# Fitting a nanobody to a bacterial mRNA interferase

How can one small binding surface satisfy opposite charges, exposed backbone and greasy side chains all at once? That is the problem posed by this site on a bacterial mRNA interferase, an enzyme that cuts messenger RNA. Its strands and loops set an arginine and an aspartate among glutamines, threonines, leucines and a proline.

The target sequence: MERGEIWLVSLDPTAGHEQQGTRPVLIVTPAAFNRVTRLPVVVPVTSGGNFARTAGFAVSLDGAGIRTTGVVRCDQPRTIDMKARGGKRLERVPEAIMDDVLGRLATILT

The starting nanobody (VHH): QVQLQESGGGLVQPGGSLRLSCAASGTGASLDDMGWYRQAPGKERELVASIYGGDSRYYAESVEGRFTISRDNVKNTLYLQMNSLKPEDTAMYYCRDEDSGSWGQGTQVTVSS

Co-folded model of the target and the binder:
């Protein structure tokens, strides 16, 4: 598991406003961290995400030259056990998309 | 509120085919992030096929090459075409709207000689 990979995984169970369902997620933590902890931090990809879009936390995947479409909602980073959840690797995002996502996460975390 | 209703299940011989339908209705119904799941007796419910991001499709390894997920946005209906059916495909099949978390009631598929 490497930063920039998109995986299909279930985010359930969830509560309240948490993004639910089986959907693409983007790994934002580096490979060394993921290997040691087995607990990558991910951000969900969704066709919806109206709040994230209006609040400036959505990064569009449309037109990025990859198969996965929708938006990366940077307002809901989650730590998950990808192996235990049976995640499946789909593809990798361009570096420019990854940089944009990291920039938005930095505004939330710092 | 999204409501989902599956149909098209039944009894079929090994090697046969079935097409499942999932009719979506209600406020906010969309076919952009949808999944077909199945649950065999005594087993956990598992993802079989998914449409995500409006156009991308995923299949579990056990069904890849045999099952095809599709949608008709005019009829607001999700489909699962199941070909070359095996006894291991016997299960209750459910559709799910991944954004709302809504489930259908399920349709039984039984593959037996």
């Amino acid at each position: 598991m490497e930063r920039g990979e998109i995986w299909l995984v279930s985010l359930d169970p969830t509560a309240g406003h948490e993004q639910q369902g089986t959907r693409p997620v983007l790994i934002v933590t580096p490979a060394a961290f993921n290997r040691v902890t087995r607990l990558p931090v991910v951000v969900p990809v969704t066709s919806g995400g109206n709040f994230a879009r209006t609040a400036g936390f959505a990064v569009s995947l449309d037109g990025a030259g990859i198969r996965t479409t929708g938006v990366v909602r940077c307002d809901q980073p989650r730590t998950i056990d990808m192996k235990a959840r049976g995640g499946k690797r789909l593809e990798r995002v361009p570096e420019a998309i990854m940089d944009d996502v990291l920039g938005r996460l930095a505004t939330i975390l710092t | 509120q999204v409501q989902l209703q599956e149909s098209g299940g039944g009894l079929v011989q090994p090697g046969g085919s079935l097409r499942l339908s999932c009719a979506a209705s209600g406020t906010g119904a969309s076919l952009d992030d949808m999944g077909w799941y199945r649950q065999a007796p005594g087993k956990e419910r598992e993802l079989v096929a998914s449409i995500y991001g409006g156009d991308s499709r995923y299949y579990a390894e056990s069904v890849e090459g045999r099952f095809t997920i599709s949608r008709d946005n005019v009829k607001n209906t999700l489909y699962l075409q199941m070909n070359s059916l095996k006894p291991e495909d016997t299960a209750m099949y459910y559709c799910r709207d991944e954004d709302s978390g809504s489930w259908g009631q399920g349709t039984q598929v039984t593959v037996s000689s």

Residues are numbered sequentially along each chain, with no antibody numbering scheme. All structures are computed, and the effect of each mutation is inferred from those predictions rather than measured.

Every mutation is in the binder, whose three variable loops are CDR1, CDR2 and CDR3. Each trial is compared with the template, the best design up to that point.

## CDR2 and CDR1 at the target's L8, K88 and S47

What is the verdict on Y58K in CDR2: a help, a hindrance or neither? A predicted hindrance. The tyrosine rests against the target's L8 and K88, while the lysine variant cannot be placed reliably on the target. A flat ring suits leucine and the hydrocarbon stem of a lysine, so trading it for a positive charge near K88 probably costs packing and may add repulsion.

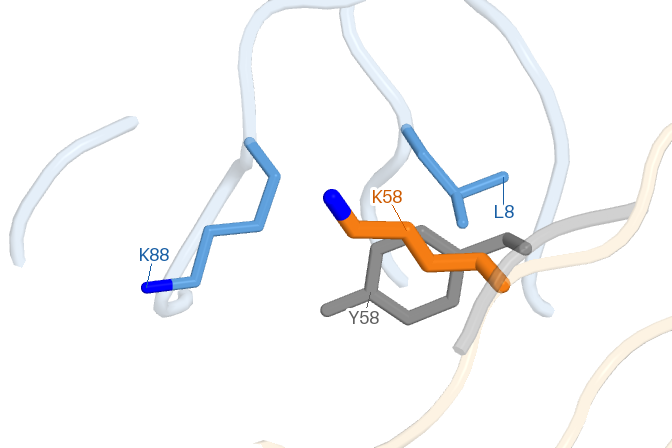
Y58K beside target L8 and K88, with the old side chain in gray, the new one in orange and the target's residues in blue. The close-ups each come from a single predicted structure, whose polar contacts are dashed; some don't hold up in repeat predictions, and the text doesn't count them.

Does D32M in CDR1 give the target a stronger partner? Yes, a stronger one in the prediction. Both side chains lie against the target's S47, so the contacts alone do not explain the gain. Possibly methionine covers this spot without the cost of stripping water from an unpaired charge. D32M joins the template.

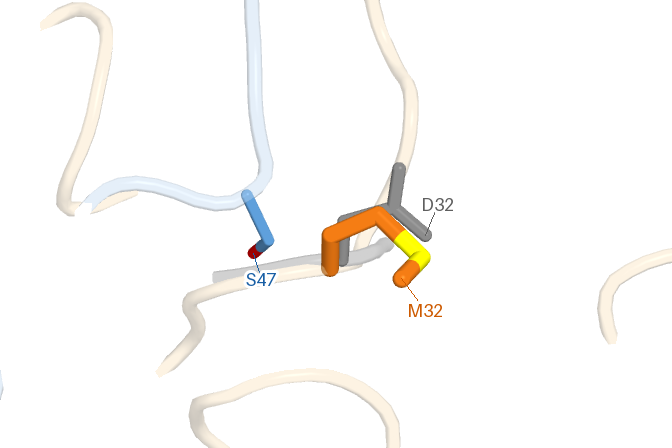
D32M next to target S47.

## CDR3 along the target's D12 to R23 stretch

Does the E98D variant bind more tightly or more loosely? Far more loosely, the model predicts. This CDR3 glutamate lies over the target's G21 and T22, hydrogen-bonds to the T22 backbone and uses its own backbone to bond with R23. With aspartate, no dependable binding arrangement emerges. The charge is unchanged but the side chain is one carbon shorter, which suggests that reach matters here.

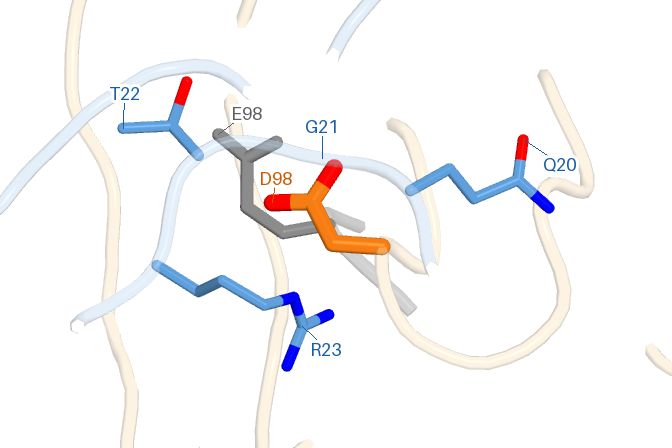
E98D against target Q20, G21, T22 and R23.

Should R96N be avoided? Yes, predicted binding drops sharply. The binder's R96 forms a salt bridge, a close pairing of opposite charges, with the target's D12. Asparagine is polar but short and neutral, so it cannot supply that pairing, and the model is left unsure where the nanobody sits.

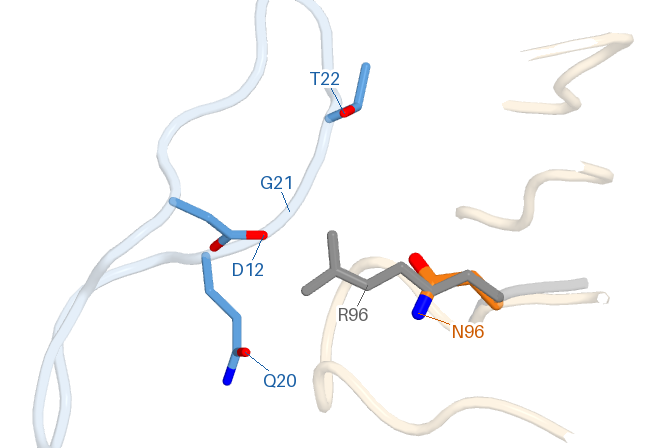
R96N with target D12, Q20, G21 and T22.

And R96G, at the same position: does it help, hinder or make no difference? It is predicted to hinder badly. Glycine leaves no side chain to meet the target's D12, and again the docking is uncertain. The missing salt bridge is the likely common cause, though glycine may also loosen the base of CDR3.

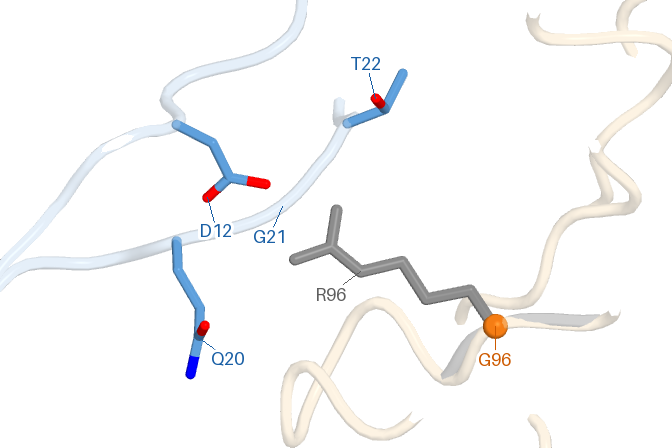
R96G, with the variant laid onto the earlier design's pose, near target D12, Q20, G21 and T22.

Would S100G make a stronger partner than the template? No, an equivalent one by prediction. This CDR3 serine hydrogen-bonds to the target's Q20 through its backbone, and glycine does the same. The hydroxyl seems to add little, and the template keeps its serine.

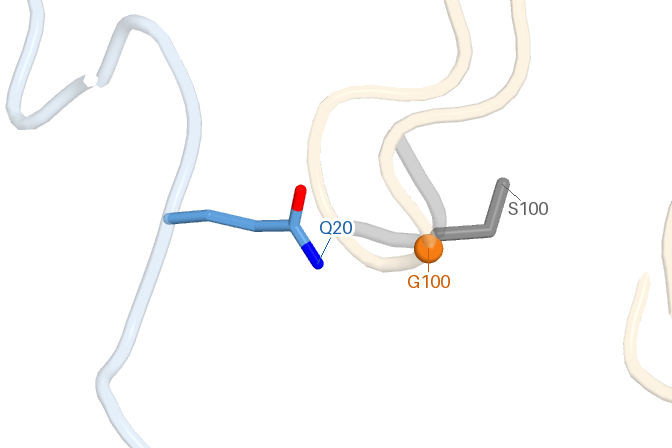
S100G beside target Q20.

## CDR2 and CDR3 around the target's T69, R23 and Q20

Is binding tighter or looser with G54L in CDR2? Neither; it is expected to be about the same. Leucine keeps the backbone hydrogen bond that glycine makes to the target's T69, although the neighbouring binder G53 loses its own bond to that residue. The added bulk finds no new partner, and the mutation is not kept.

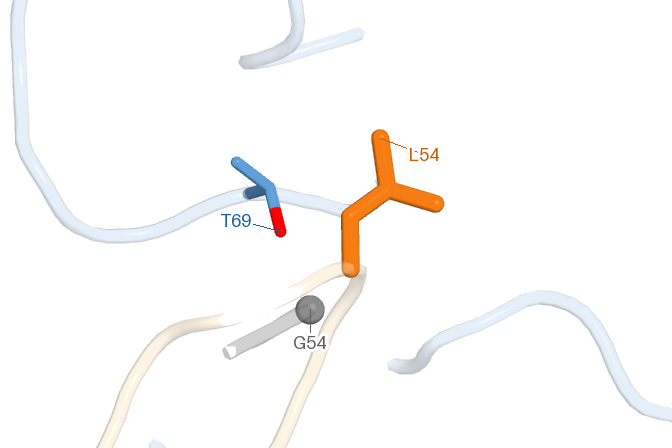
G54L next to target T69.

Is D99T one to avoid? Yes, modelled binding falls. In the template, this CDR3 aspartate forms a salt bridge with the target's R23 and hydrogen-bonds to T46 and the G48 backbone. The threonine variant has no trustworthy placement. A hydroxyl can hydrogen-bond, but it is probably a poor substitute for a negative charge facing arginine.

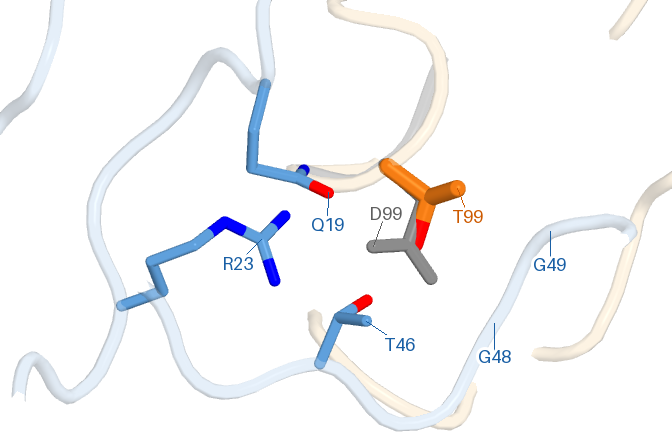
D99T among target Q19, R23, T46, G48 and G49.

How should we judge Y52I in CDR2? As a large predicted help. Tyrosine contacts the target's L8, P24 and L90, whereas isoleucine nestles against R23 and P24. Elsewhere, binder D33 gains a hydrogen bond to target T46 as D99 loses one, and binder S56 gains a bond to the target's T69 backbone.

A compact, branched side chain may fit the proline and the arginine's stem better, letting the surrounding loops settle. Y52I joins D32M in the template.

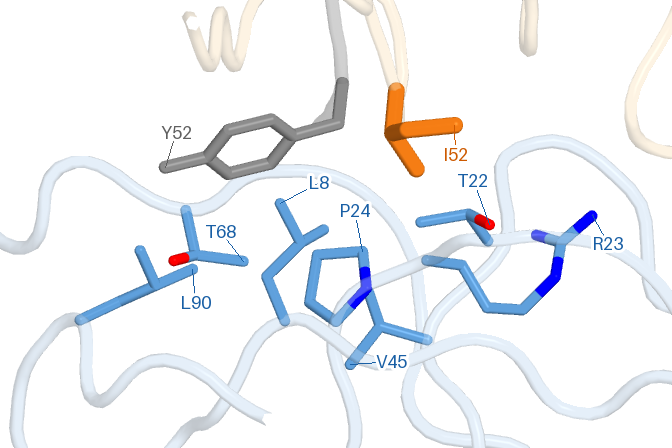
Y52I among target L8, T22, R23, P24, V45, T68 and L90.

Does the target get a stronger partner from G101T in CDR3? No, a far weaker one is predicted. Glycine only grazes the target's Q20. Threonine makes a backbone hydrogen bond to it, but binder D99 and S100 both lose theirs. The branched residue probably reshapes the loop, so a new bond at the mutated position comes at its neighbours' expense.

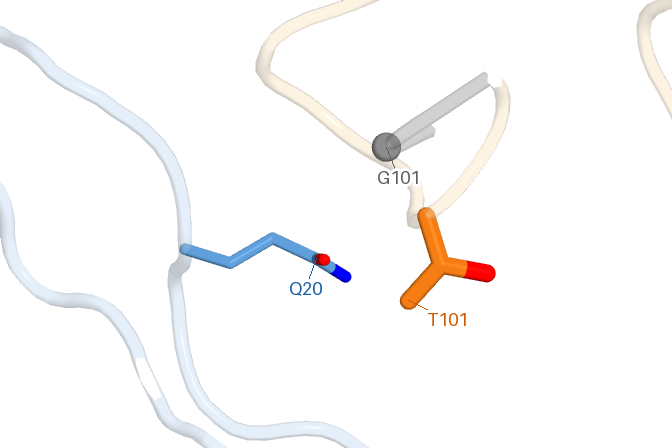
G101T beside target Q20.

Does I52V tighten or loosen the hold on the target? It loosens it, according to the model. Valine still touches the target's P24 but, with one carbon fewer than isoleucine, no longer packs against R23. Tyrosine also lacks that contact, so the better fit may depend on a shape that meets both residues.

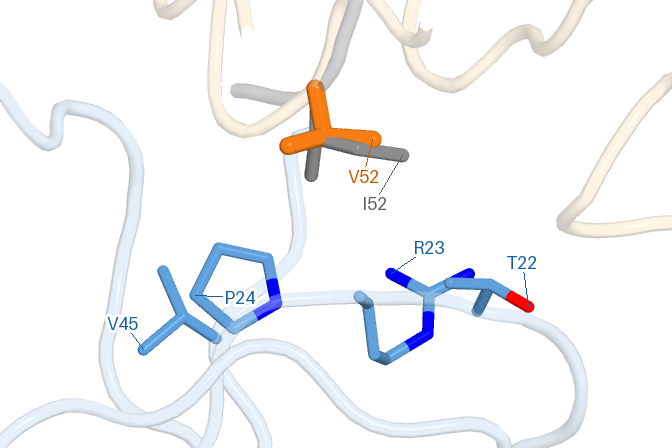
I52V with target T22, R23, P24 and V45.

Should we steer clear of R96A? Yes, computed binding falls steeply. In this template the CDR3 arginine both pairs with the target's D12 and hydrogen-bonds to Q20. Alanine's methyl group can do neither, and the model finds no convincing complex. Since alanine is less flexible than glycine, this points more to the lost side chain than to a loosened loop.

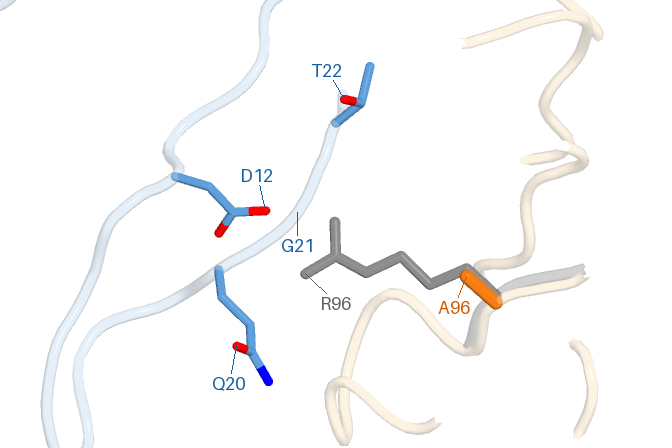
R96A near target D12, Q20, G21 and T22.

## The CDR2 turn and the flanking loops

Is G54A a help, a hindrance or neither? A hindrance, in the prediction. Glycine brushes the target's S47 and T69, and alanine brushes only T69. Binder D99 regains its hydrogen bond to target T46, but I52 slips off R23 and G53 loses its backbone bond to T69.

Simple crowding is a doubtful explanation, because the larger leucine is neutral in an earlier template that also loses the G53 bond. The I52 contact, which that template lacks, may make the difference.

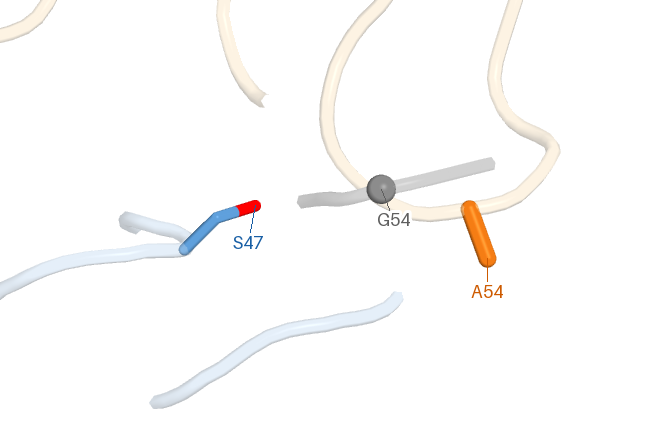
G54A next to target S47.

Might S56G in CDR2 offer the target a stronger partner? Yes, the model expects a stronger one. Serine hydrogen-bonds to the backbone of the target's R67 and T69. Glycine instead bonds to T69 through its own backbone, and binder D55 now leans on T69 too. Glycine's freedom to bend may let the turn lie closer to the target. S56G is carried forward with D32M/Y52I.

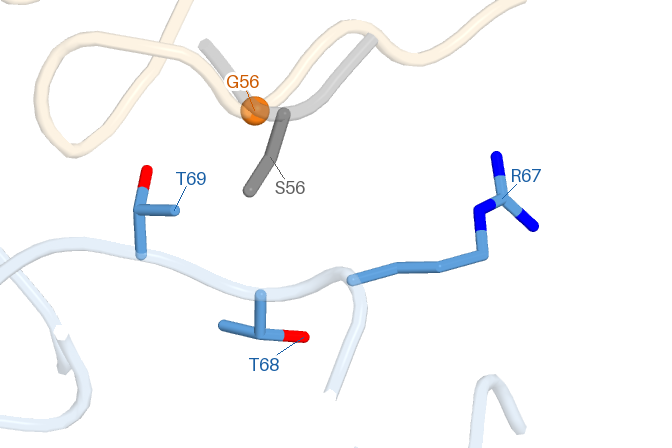
S56G along target R67, T68 and T69.

With G53N in the same turn, is binding tighter or looser? Much looser, as modelled. The glycine's backbone hydrogen-bonds to the target's T69 and to the backbone of G70, while the asparagine variant yields no reliable fit. Such close backbone contact probably leaves little room for a side chain.

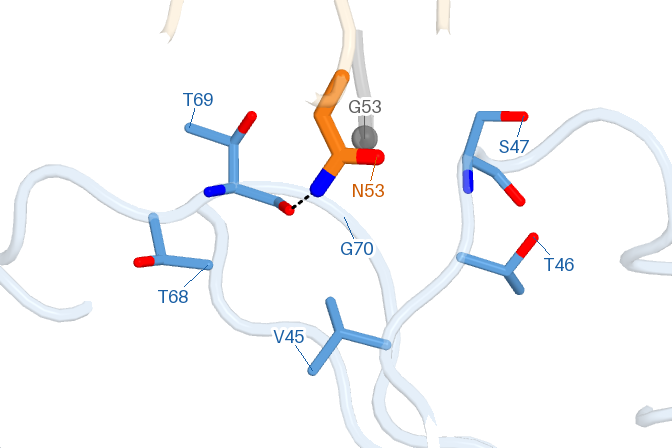
G53N among target V45, T46, S47, T68, T69 and G70.

Should L31I in CDR1 be avoided? Not necessarily; it is predicted to be neutral. Neither leucine nor isoleucine keeps up any contact with the target, and swapping such similar side chains seems to matter little here. The template retains leucine.

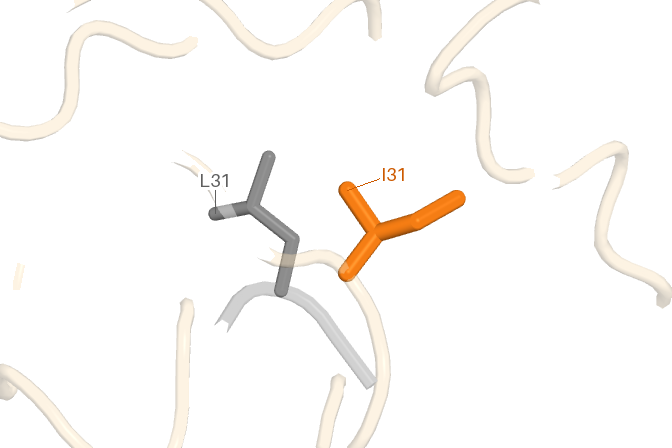
L31I, with no target residue close enough to be drawn.

What is the verdict on G56N in CDR2? It is a predicted hindrance. Glycine bonds to the target's T69 through its backbone. Asparagine packs against T68 and hydrogen-bonds to both the backbone and side chain of T69, but binder D55 comes away from T69. Farther off, binder Y37 and E98 lose their hydrogen bonds to target T22, and E98 approaches the like-charged target D12. The local gains appear to shift the nanobody at a cost to the wider interface.

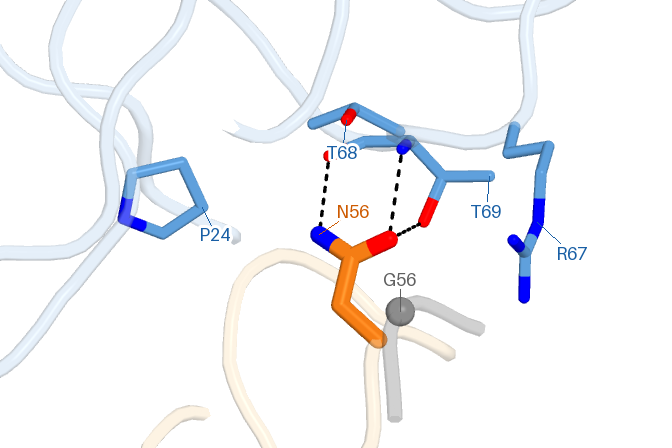
G56N with target P24, R67, T68 and T69.

Does D99L in CDR3 make for a stronger partner? No, a much weaker one in the model. Leucine preserves the backbone hydrogen bond to the target's Q20 but gives up the aspartate's salt bridge with R23 and its hydrogen bond to Q19. Binder R96 also loses its bond to target Q20, and E98 lifts off G21. As with threonine, removing the charge opposite R23 is the likely problem.

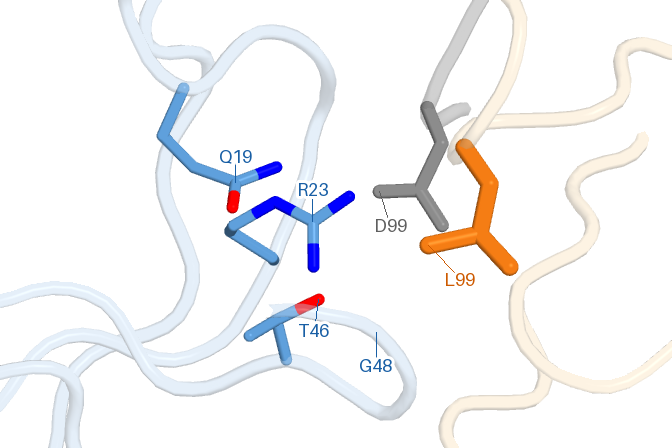
D99L among target Q19, R23, T46 and G48.

## The interface as a whole

The best design carries D32M/Y52I/S56G. Its predicted binding is far better than that of the starting nanobody, although the modelled interface is only moderately confident.

Its sequence: QVQLQESGGGLVQPGGSLRLSCAASGTGASLMDMGWYRQAPGKERELVASIIGGDGRYYAESVEGRFTISRDNVKNTLYLQMNSLKPEDTAMYYCRDEDSGSWGQGTQVTVSS

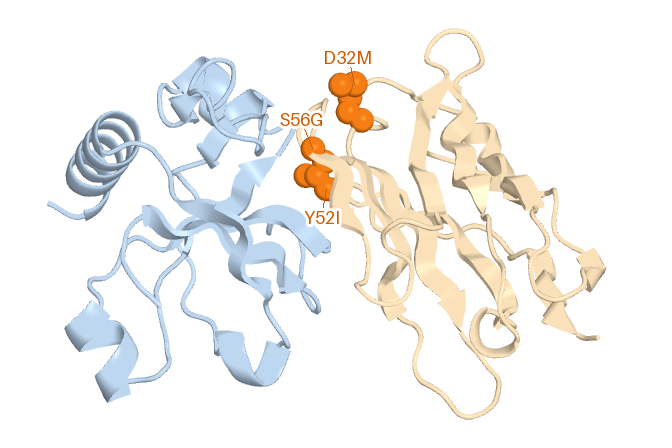
The whole final complex, with the target in pale blue, the binder in pale orange and the side chains that differ from the start as orange spheres.

So what does this target want from a binder? The predictions favor a charged CDR3: arginine at 96 for the target's D12, aspartate at 99 for R23, and the full length of glutamate at 98 to reach the T22 backbone. Binder D33 also pairs with target R23, and framework residues Y37 and L47 meet target T22, but no trial tests these positions.

For packing, the predictions favor isoleucine at 52 against the target's R23 and P24, tyrosine over lysine at 58 against L8, P24 and L90, and methionine over aspartate at 32 beside S47. They favor glycine at 53 and 56, where the binder's backbone meets the target's T69 loop, and at 101 near Q20. Position 54 gains nothing from either side chain tried, while 31 and 100 tolerate the modest changes made there.

The changes they disfavor are neutralizing 96 or 99, shortening E98 or I52, and adding side chains at 53, 56 or 101, even when the new residue makes hydrogen bonds of its own.